Side-chain replacements in an antibody Fv against a bacterial SH3 domain-containing protein

The target, an SH3 domain-containing protein from Bacilli (possibly one domain of it): MQLKVVENHDGEGIFPTFKKGTLVQEPTPCSHYAHWVSVTIDGHSTYISEDYIDGELLNCDYNPTELITKKGEKVQLLLAVYEWALVKNELGAVGWLPFAKLTSCQA

The starting Fv: VH: QVQLVQSGAEVKKPGASVKVSCKASGYTFTDYFMNWVRQAPGQGLEWMGEINLKDGDTYYDEKFQGRVTMTRDTSISTAYMELSRLRSDDTAVYYCARRSSKGVFEDSYWGQGTTVTVSS VL: DIQMTQSPSFLSASVGDRVTITCRASQSIYELLAWYQQKPEKAPKRLIYKADTLESGVPSRFSGSGSGTEFTLTISSLQPEDFATYYCQQLFVGPWTFGQGTKLEIK

In silico complex, binder last:
């Protein structure tokens, strides 16, 4: 599914891909984001969906890096986790964007 | 105290235009989109479009493309929806509702509605 | 546009009844659905977001469930003040389409 970016997104840094089975430390519920937790993974502070955690371990490979985009860019939707879309831009870069910044409306 | 206060009821003839205003207070106006949703008598809610209040960019439902114009005046924190070439089936209550670009579920604030009646 | 279809269109029930309203999407919207209550001559009030998360201040007799294409709103013990029309809305991609509504009448 192709979507269009409706507002610039700068992202919050670059993270490595964390492998399935990596220890997830200090999970703290987000009061603002139901179904998401604040965690530390391999010394990196980030957010993750509870769906990606089994016990104390990641249940899949996970890269929380957000995609830096400009308004008007087109992206391909790869998957969705609640308010967040994992997308691929026209250059092949993959990252997360909030659905609030995406539309399917015709120009 | 987030508030969205809309302009008063309008009575129009077919072929005319109507411009509904929505004045925002209690928050930073330009950090949001403004959505417009209408409801014909006894009918459901119909999303018309939205405007990015920072830059004025608009996104309309195809049904209204070419008849609707959404604008804003950031100096008075007011959004506008104008619908042209009015027909009797444009008779409805028109709502403004703000939307965050940070999350589609961030909050839910609606104006009180503006009744527009189109009759000959 | 993503079509949202509610059933039933009308529902009549007694105080204390368990009431279920369904909403079906024309394609997967994941969990990106909200439920609204609208009383006569009032703006809609959001009850549930992310399919299952209760808005602050909404009574616990209201609950939501579902994902993908099928969603439900349940009132576990109907109260007289629950007389209203109920709408679902998809928040997956714009246009942010609504269901046609379910009018709930209390005997």
């Amino acid at each position: 599914m192709q979507l269009k970016v409706v507002e610039n997104h700068d992202g919050e840094g670059i993270f490595p891909t964390f492998k399935k089975g990596t220890l997830v430390q200090e999970p703290t519920p987000c009061s603002h984001y139901a179904h998401w937790v604040s965690v530390t993974i391999d010394g990196h502070s980030t957010y993750i969906s509870e769906d990606y955690i089994d016990g104390e371990l990641l249940n899949c490979d996970y890269n929380p890096t957000e995609l830096i985009t400009k308004k008007g860019e087109k992206v391909q939707l790869l998957l969705a986790v609640y308010e967040w879309a994992l997308v691929k831009n026209e250059l092949g870069a993959v990252g997360w964007l909030p659905f609030a910044k995406l539309t399917s409306c015709q120009a | 105290q987030v508030q969205l206060v809309q302009s008063g009821a309008e009575v129009k003839k077919p072929g005319a235009s109507v411009k509904v205003s929505c004045k925002a207070s209690g928050y930073t106006f330009t950090d949001y989109f403004m959505n417009w949703v209408r409801q014909a008598p006894g009918q459901g809610l119909e999303w018309m479009g939205e405007i990015n209040l920072k830059d004025g960019d608009t996104y309309y439902d195809e049904k209204f493309q070419g008849r609707v114009t959404m604008t804003r005046d950031t100096s008075i924190s007011t959004a506008y929806m104008e619908l042209s070439r009015l027909r009797s089936d444009d008779t409805a209550v028109y709502y403004c509702a703000r939307r965050s670009s940070k999350g589609v579920f961030e909050d839910s604030y609606w104006g009180q509605g503006t009744t527009v009646t189109v009759s000959s | 546009d993503i079509q949202m279809t509610q059933s039933p269109s009308f529902l009549s029930a007694s105080v204390g009844d368990r009431v279920t309203i369904t909403c079906r999407a024309s394609q997967s919207i994941y969990e990106l659905l909200a439920w609204y209550q609208q009383k006569p001559e009032k703006a809609p009030k959001r009850l549930i977001y992310k399919a299952d998360t209760l808005e602050s201040g909404v009574p616990s007799r209201f609950s939501g469930s579902g994902s993908g294409t099928e969603f439900t709103l349940t009132i576990s013990s109907l109260q007289p003040e629950d007389f209203a029309t109920y709408y679902c809305q998809q928040l997956f991609v714009g246009p942010w389409t609504f269901g046609q509504g379910t009018k709930l009448e209390i005997k």

The site is mostly loops. VH faces target Val6, Glu7, Lys71 and Ala100, VL faces target Met1, Leu3, Ala80, Tyr82 and Glu83, and both reach the target stretch from Phe99 to Cys105. Numbering is sequential along each chain and follows no antibody scheme.

Nothing here is assayed: all structures and effects on binding are a model's predictions. Each mutant is made from, and compared with, the best design so far, called the template.

1. We begin with VH Gly103 to Tyr, in CDR-H3, where the glycine only grazes target Ala100. In this model, the replacement appears to leave the Fv no better or worse at binding, so the template stands. The tyrosine lies against target His32, Tyr33 and Glu83 and hydrogen-bonds to the His32 backbone, while VH Lys54 gains a salt bridge to target Glu7. Added contacts need not improve a design.

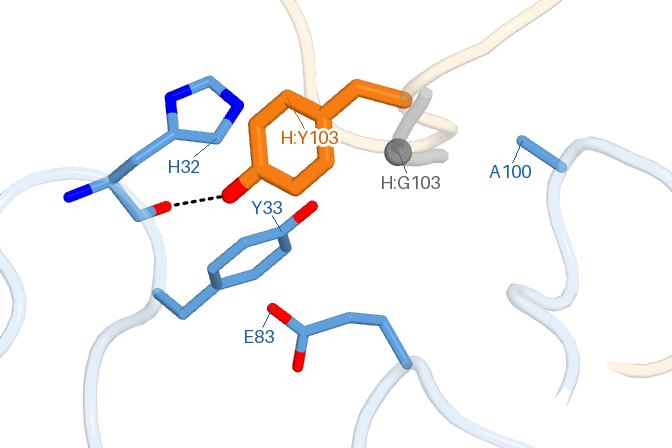
VH Gly103 to Tyr, with the old residue in gray, the new in orange, and target His32, Tyr33, Glu83 and Ala100 in blue. Throughout, dashed lines are the polar contacts of just the one model drawn; the description keeps to bonds found in a majority of the models.

2. This mutant pairs VH Tyr59 to Asp with VL Tyr30 to Ser. The first tyrosine, in CDR-H2, covers target Val6, Thr103 and Cys105; the second, in CDR-L1, rests on target Ala80. Once both replacements are made, the predicted interaction is severely undermined. No reliable pose emerges. Small polar residues probably cannot supply the lost ring packing, though either replacement could be responsible.

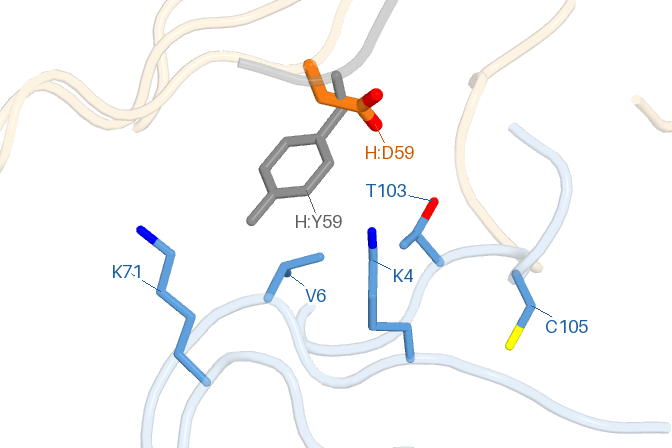
VH Tyr59 to Asp, with target Val6, Thr103 and Cys105.

3. VH Glu106 to Lys reverses a CDR-H3 charge that is only just in reach of target His32. Predicted binding is greatly diminished, and the Fv cannot be placed with confidence. So faint a contact does not explain the loss; the glutamate may help shape its own loop.

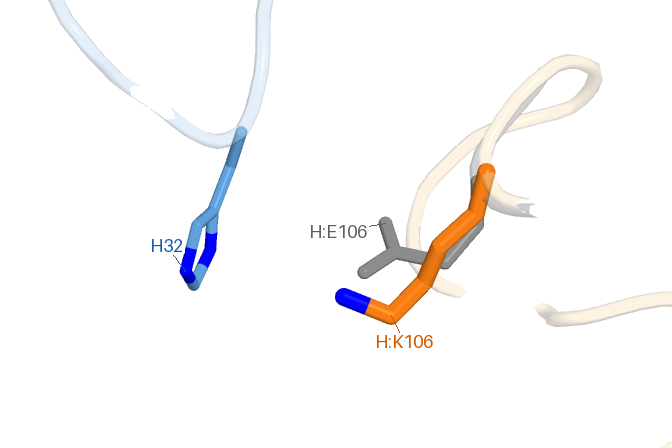
VH Glu106 to Lys, with target His32.

4. VH Phe33 to Tyr adds a hydroxyl to the CDR-H1 ring lying on target Val6. The prediction is that this likely makes the Fv a looser binder than the template. Its pose is uncertain, but a polar group may be poorly accommodated beside the nonpolar valine.

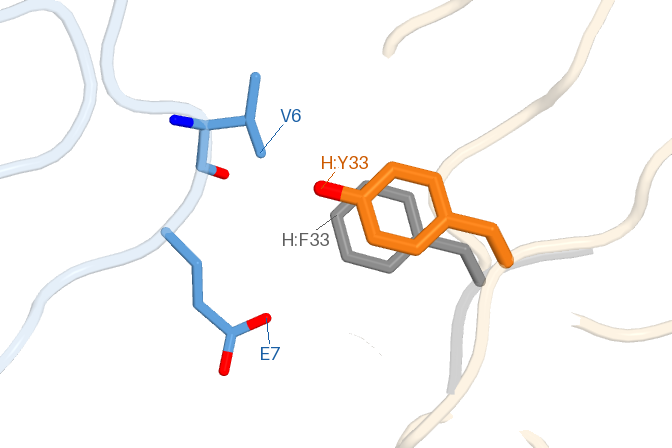
VH Phe33 to Tyr, with target Val6 and Glu7.

5. Next come VL Tyr30 to Trp, against target Ala80, and VL Thr53 to Tyr, in CDR-L2 at the fringe of target Ala34 and His35. With this pair, binding is expected to decrease sharply relative to the template. The model settles on no dependable arrangement. Both side chains grow, so crowding at either is plausible.

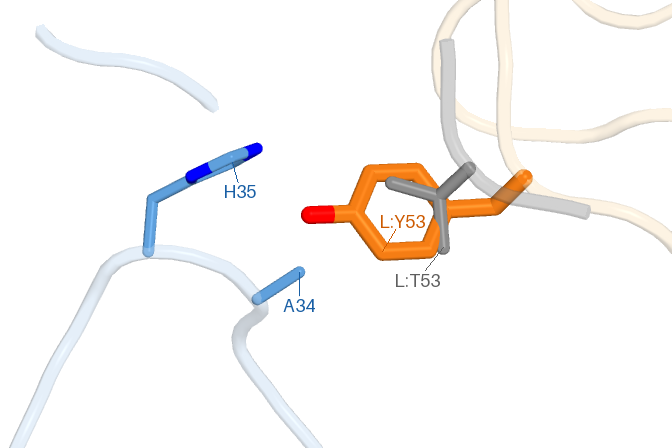
VL Thr53 to Tyr, with target Ala34 and His35.

6. VH Gly103 to Tyr returns, now with VL Pro95 to Arg in CDR-L3. The glycine skims target Ala100, and the proline sits on target Cys105. In this model, the pair appears to leave the Fv better at binding, and the mutant becomes the template. VH Tyr103 meets target His32 and Tyr33, VL Arg95 keeps the cysteine contact, and VH Lys54 again pairs with target Glu7. VL Val93 gains contact with target Phe99 and a backbone hydrogen bond to target Ser104, while VL Gly94 loses a bond to that serine and VL Leu32 leaves target Tyr82. Since the tyrosine alone is neutral, the arginine seems to matter, by itself or in combination, perhaps because removing proline lets the backbone adjust.

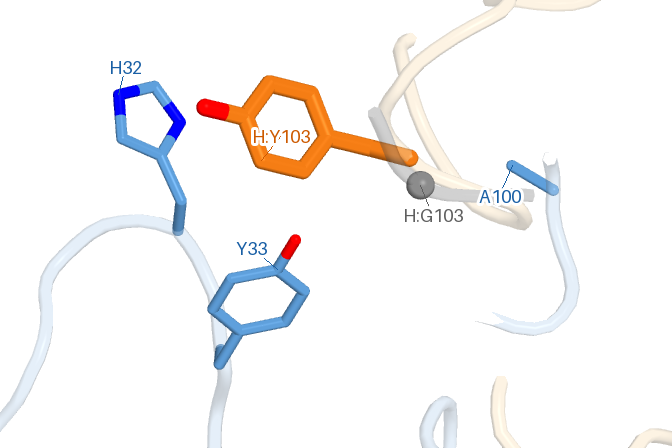
VH Gly103 to Tyr, with target His32, Tyr33 and Ala100.

7. VH Arg99 to Ala shortens a CDR-H3 side chain that hydrogen-bonds to the backbone of target Ala100. Once it is made, the modelled interaction is undermined, and no trustworthy pose remains. A methyl group cannot donate that bond, which probably accounts for the loss.

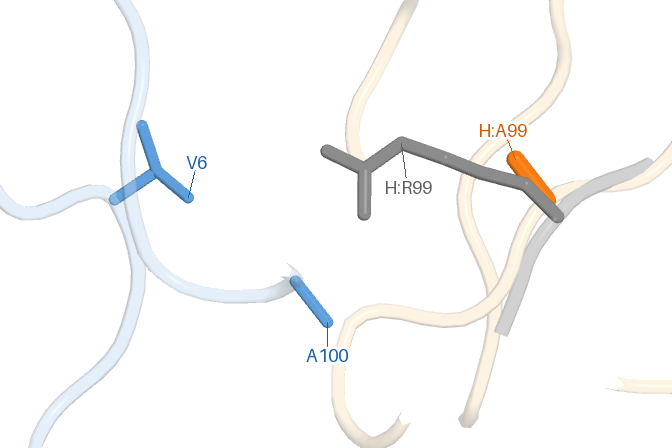
VH Arg99 to Ala, laid onto the template's pose, with target Val6 and Ala100.

8. VH Tyr59 to Phe takes the hydroxyl from the ring covering target Val6, Thr103 and Cys105. Predicted binding is roughly preserved, and the template is unchanged. The ring now meets target Gln106; VH Tyr103 loses target His32, VL Arg95 loses target Cys105, and VL Val93 gives up a bond to target Ser104. The hydroxyl seems dispensable despite these shifts.

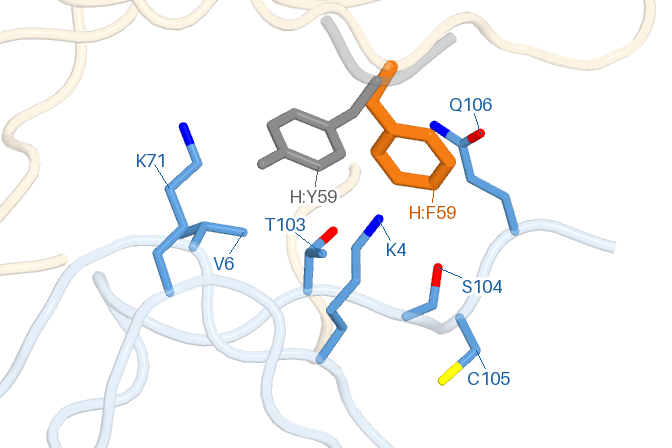
VH Tyr59 to Phe, with target Val6, Thr103, Cys105 and Gln106.

9. VL Lys50 to Tyr alters a CDR-L2 residue that lies against target Tyr82 and forms a salt bridge with target Glu83. As modelled, this likely makes the Fv neither tighter nor looser, and the lysine stays. The tyrosine contacts target Ala34, Tyr82 and Glu83, so broader packing may offset the lost charge pair.

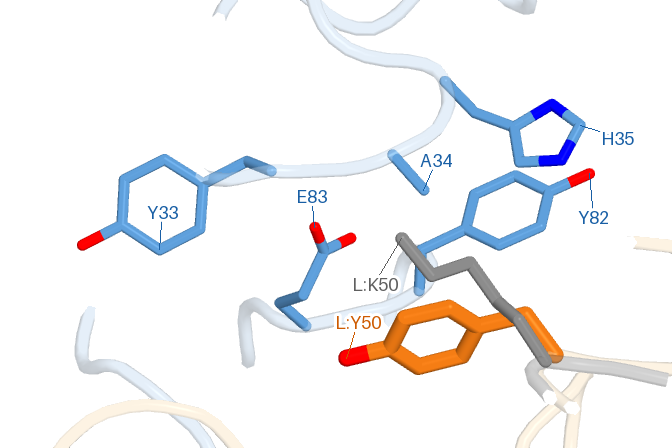
VL Lys50 to Tyr, with target Ala34, Tyr82 and Glu83.

10. VH Asn52 to Leu replaces a CDR-H2 amide that hydrogen-bonds to target Glu7. For this mutant, binding is expected to fall far below the template's. There is no reliable pose to inspect. Leucine is similar in size but nonpolar, and presumably leaves the carboxylate short of a partner.

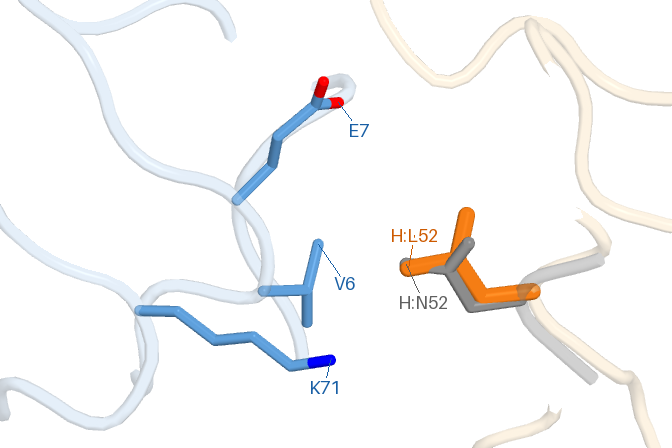
VH Asn52 to Leu, with target Val6, Glu7 and Lys71.

11. VL Thr53 to Asn changes a residue that only brushes target His35. In this model, it appears to leave the Fv worse at binding. The asparagine finds no lasting contact, and VL Glu31 loses a hydrogen bond to the backbone of target Tyr82. The effect may be indirect, through the positioning of neighboring loops.

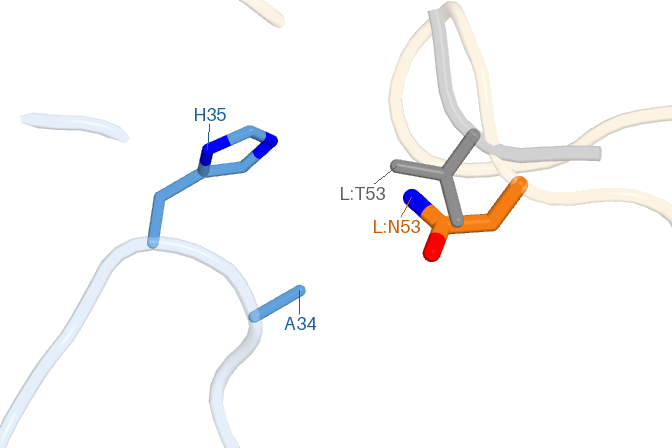
VL Thr53 to Asn, with target Ala34 and His35.

12. VL Leu32 to Phe enlarges a CDR-L1 side chain resting on target Phe99. Once it is made, the predicted interaction is strengthened, and this becomes the template. The ring reaches target Glu83 as well as Phe99, and the backbones of VH Lys102 and Val104 gain hydrogen bonds to target Tyr33 and Glu83, respectively. VL Glu31 loses its hold on target Tyr82, and VL Lys50 its packing against target Glu83. The ring plausibly fills this space better and helps seat CDR-H3.

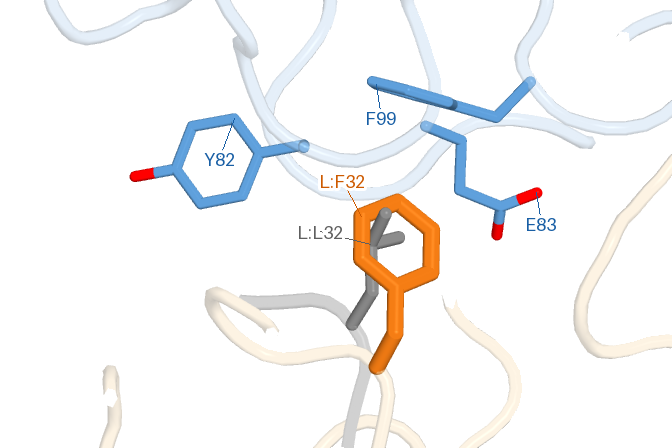
VL Leu32 to Phe, with target Tyr82, Glu83 and Phe99.

13. VH Lys54 to Asp reverses a CDR-H2 charge that pairs with target Glu7. Computed binding is enhanced, and the replacement enters the template. The aspartate makes no persistent target contact, while VL Val93 picks up target Met1. These contacts do not readily explain the gain, but the salt bridge appears unnecessary.

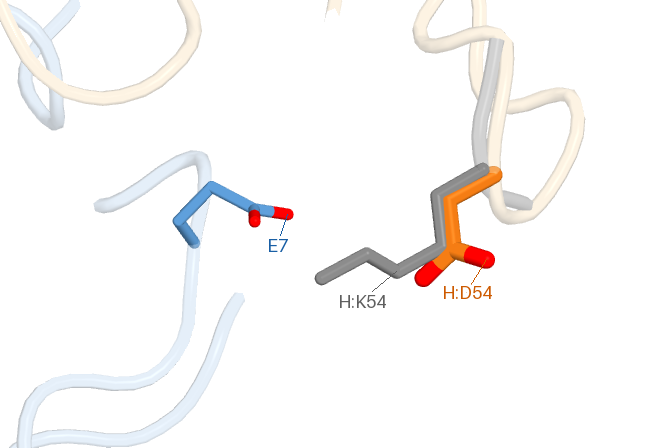
VH Lys54 to Asp, with target Glu7.

14. This mutant combines VH Tyr59 to His, over target Val6, Thr103 and Cys105, with VL Glu31 to Trp, at the edge of target Tyr82. By prediction, the pair likely makes a much looser binder. The histidine and the VL Val93 backbone hydrogen-bond to target Thr103, and the tryptophan meets target Tyr82. However, VH Trp47 leaves target Cys105, and VL Val93 loses target Met1 and a bond to target Ser104. Lost packing around the cysteine may outweigh the gains, though neither replacement is tested alone.

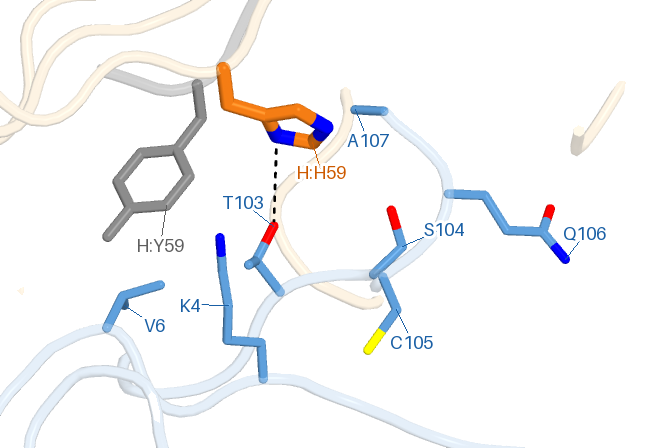
VH Tyr59 to His, with target Val6, Thr103, Ser104 and Cys105.

15. VH Phe105 to Tyr and VL Phe32 to Tyr each add a hydroxyl. The first ring lightly touches target Glu83, and the second lies on target Phe99. With both in place, binding is expected to decrease steeply. VH Tyr105 remains marginal, while VL Tyr32 contacts target Tyr82, Glu83 and Phe99 and hydrogen-bonds to the Tyr82 backbone. VL Glu31 and Phe92 gain target Tyr82 and Leu77, respectively. The contacts leave the loss unexplained; burying either hydroxyl may be costly.

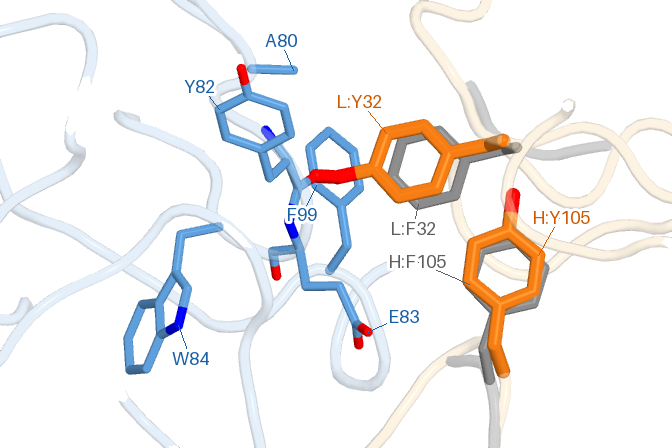
VL Phe32 to Tyr and VH Phe105 to Tyr, with target Tyr82, Glu83 and Phe99.

The best design is mutant 13, carrying VH Lys54 to Asp, VH Gly103 to Tyr, VL Leu32 to Phe and VL Pro95 to Arg. It is predicted to bind far better than the starting Fv, with moderate confidence in the modelled interface.

Its sequence: VH: QVQLVQSGAEVKKPGASVKVSCKASGYTFTDYFMNWVRQAPGQGLEWMGEINLDDGDTYYDEKFQGRVTMTRDTSISTAYMELSRLRSDDTAVYYCARRSSKYVFEDSYWGQGTTVTVSS VL: DIQMTQSPSFLSASVGDRVTITCRASQSIYEFLAWYQQKPEKAPKRLIYKADTLESGVPSRFSGSGSGTEFTLTISSLQPEDFATYYCQQLFVGRWTFGQGTKLEIK

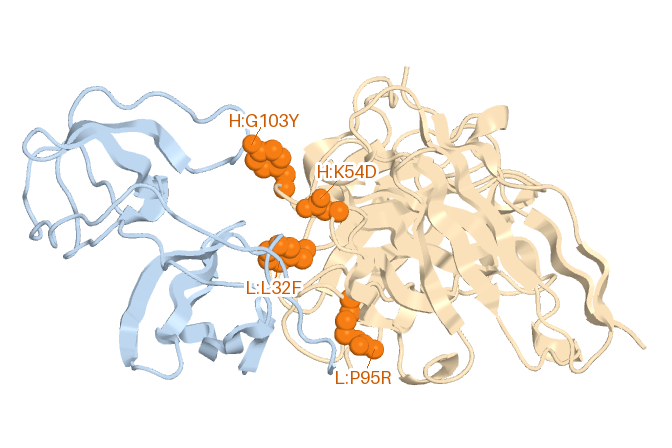
The final complex, with the target pale blue, the Fv pale orange, and side chains that differ from the start as orange spheres.

For this target, the predictions favor aromatic packing: VH Phe33 on target Val6, Tyr or Phe at VH 59, VH Trp47 on target Cys105, and Phe rather than Leu at VL 32 against target Phe99. They also favor keeping two hydrogen-bond donors, VH Asn52 for target Glu7 and VH Arg99 for the backbone of target Ala100. VH Tyr103 and VL Arg95 are favored as a pair, with the VL Val93 backbone bonded to target Ser104. Acidic residues are preferred to lysine at VH 54 and 106, and Thr to Asn at VL 53, while VL 50 accepts Lys or Tyr.

The predictions argue against a hydroxyl on the VH 33 ring and against making either donor nonpolar. They also caution against Asp or His at VH 59, Tyr at VH 105, Ser or Trp at VL 30, Trp at VL 31, and Tyr at VL 32 or 53, although each of these appears only in a double mutant.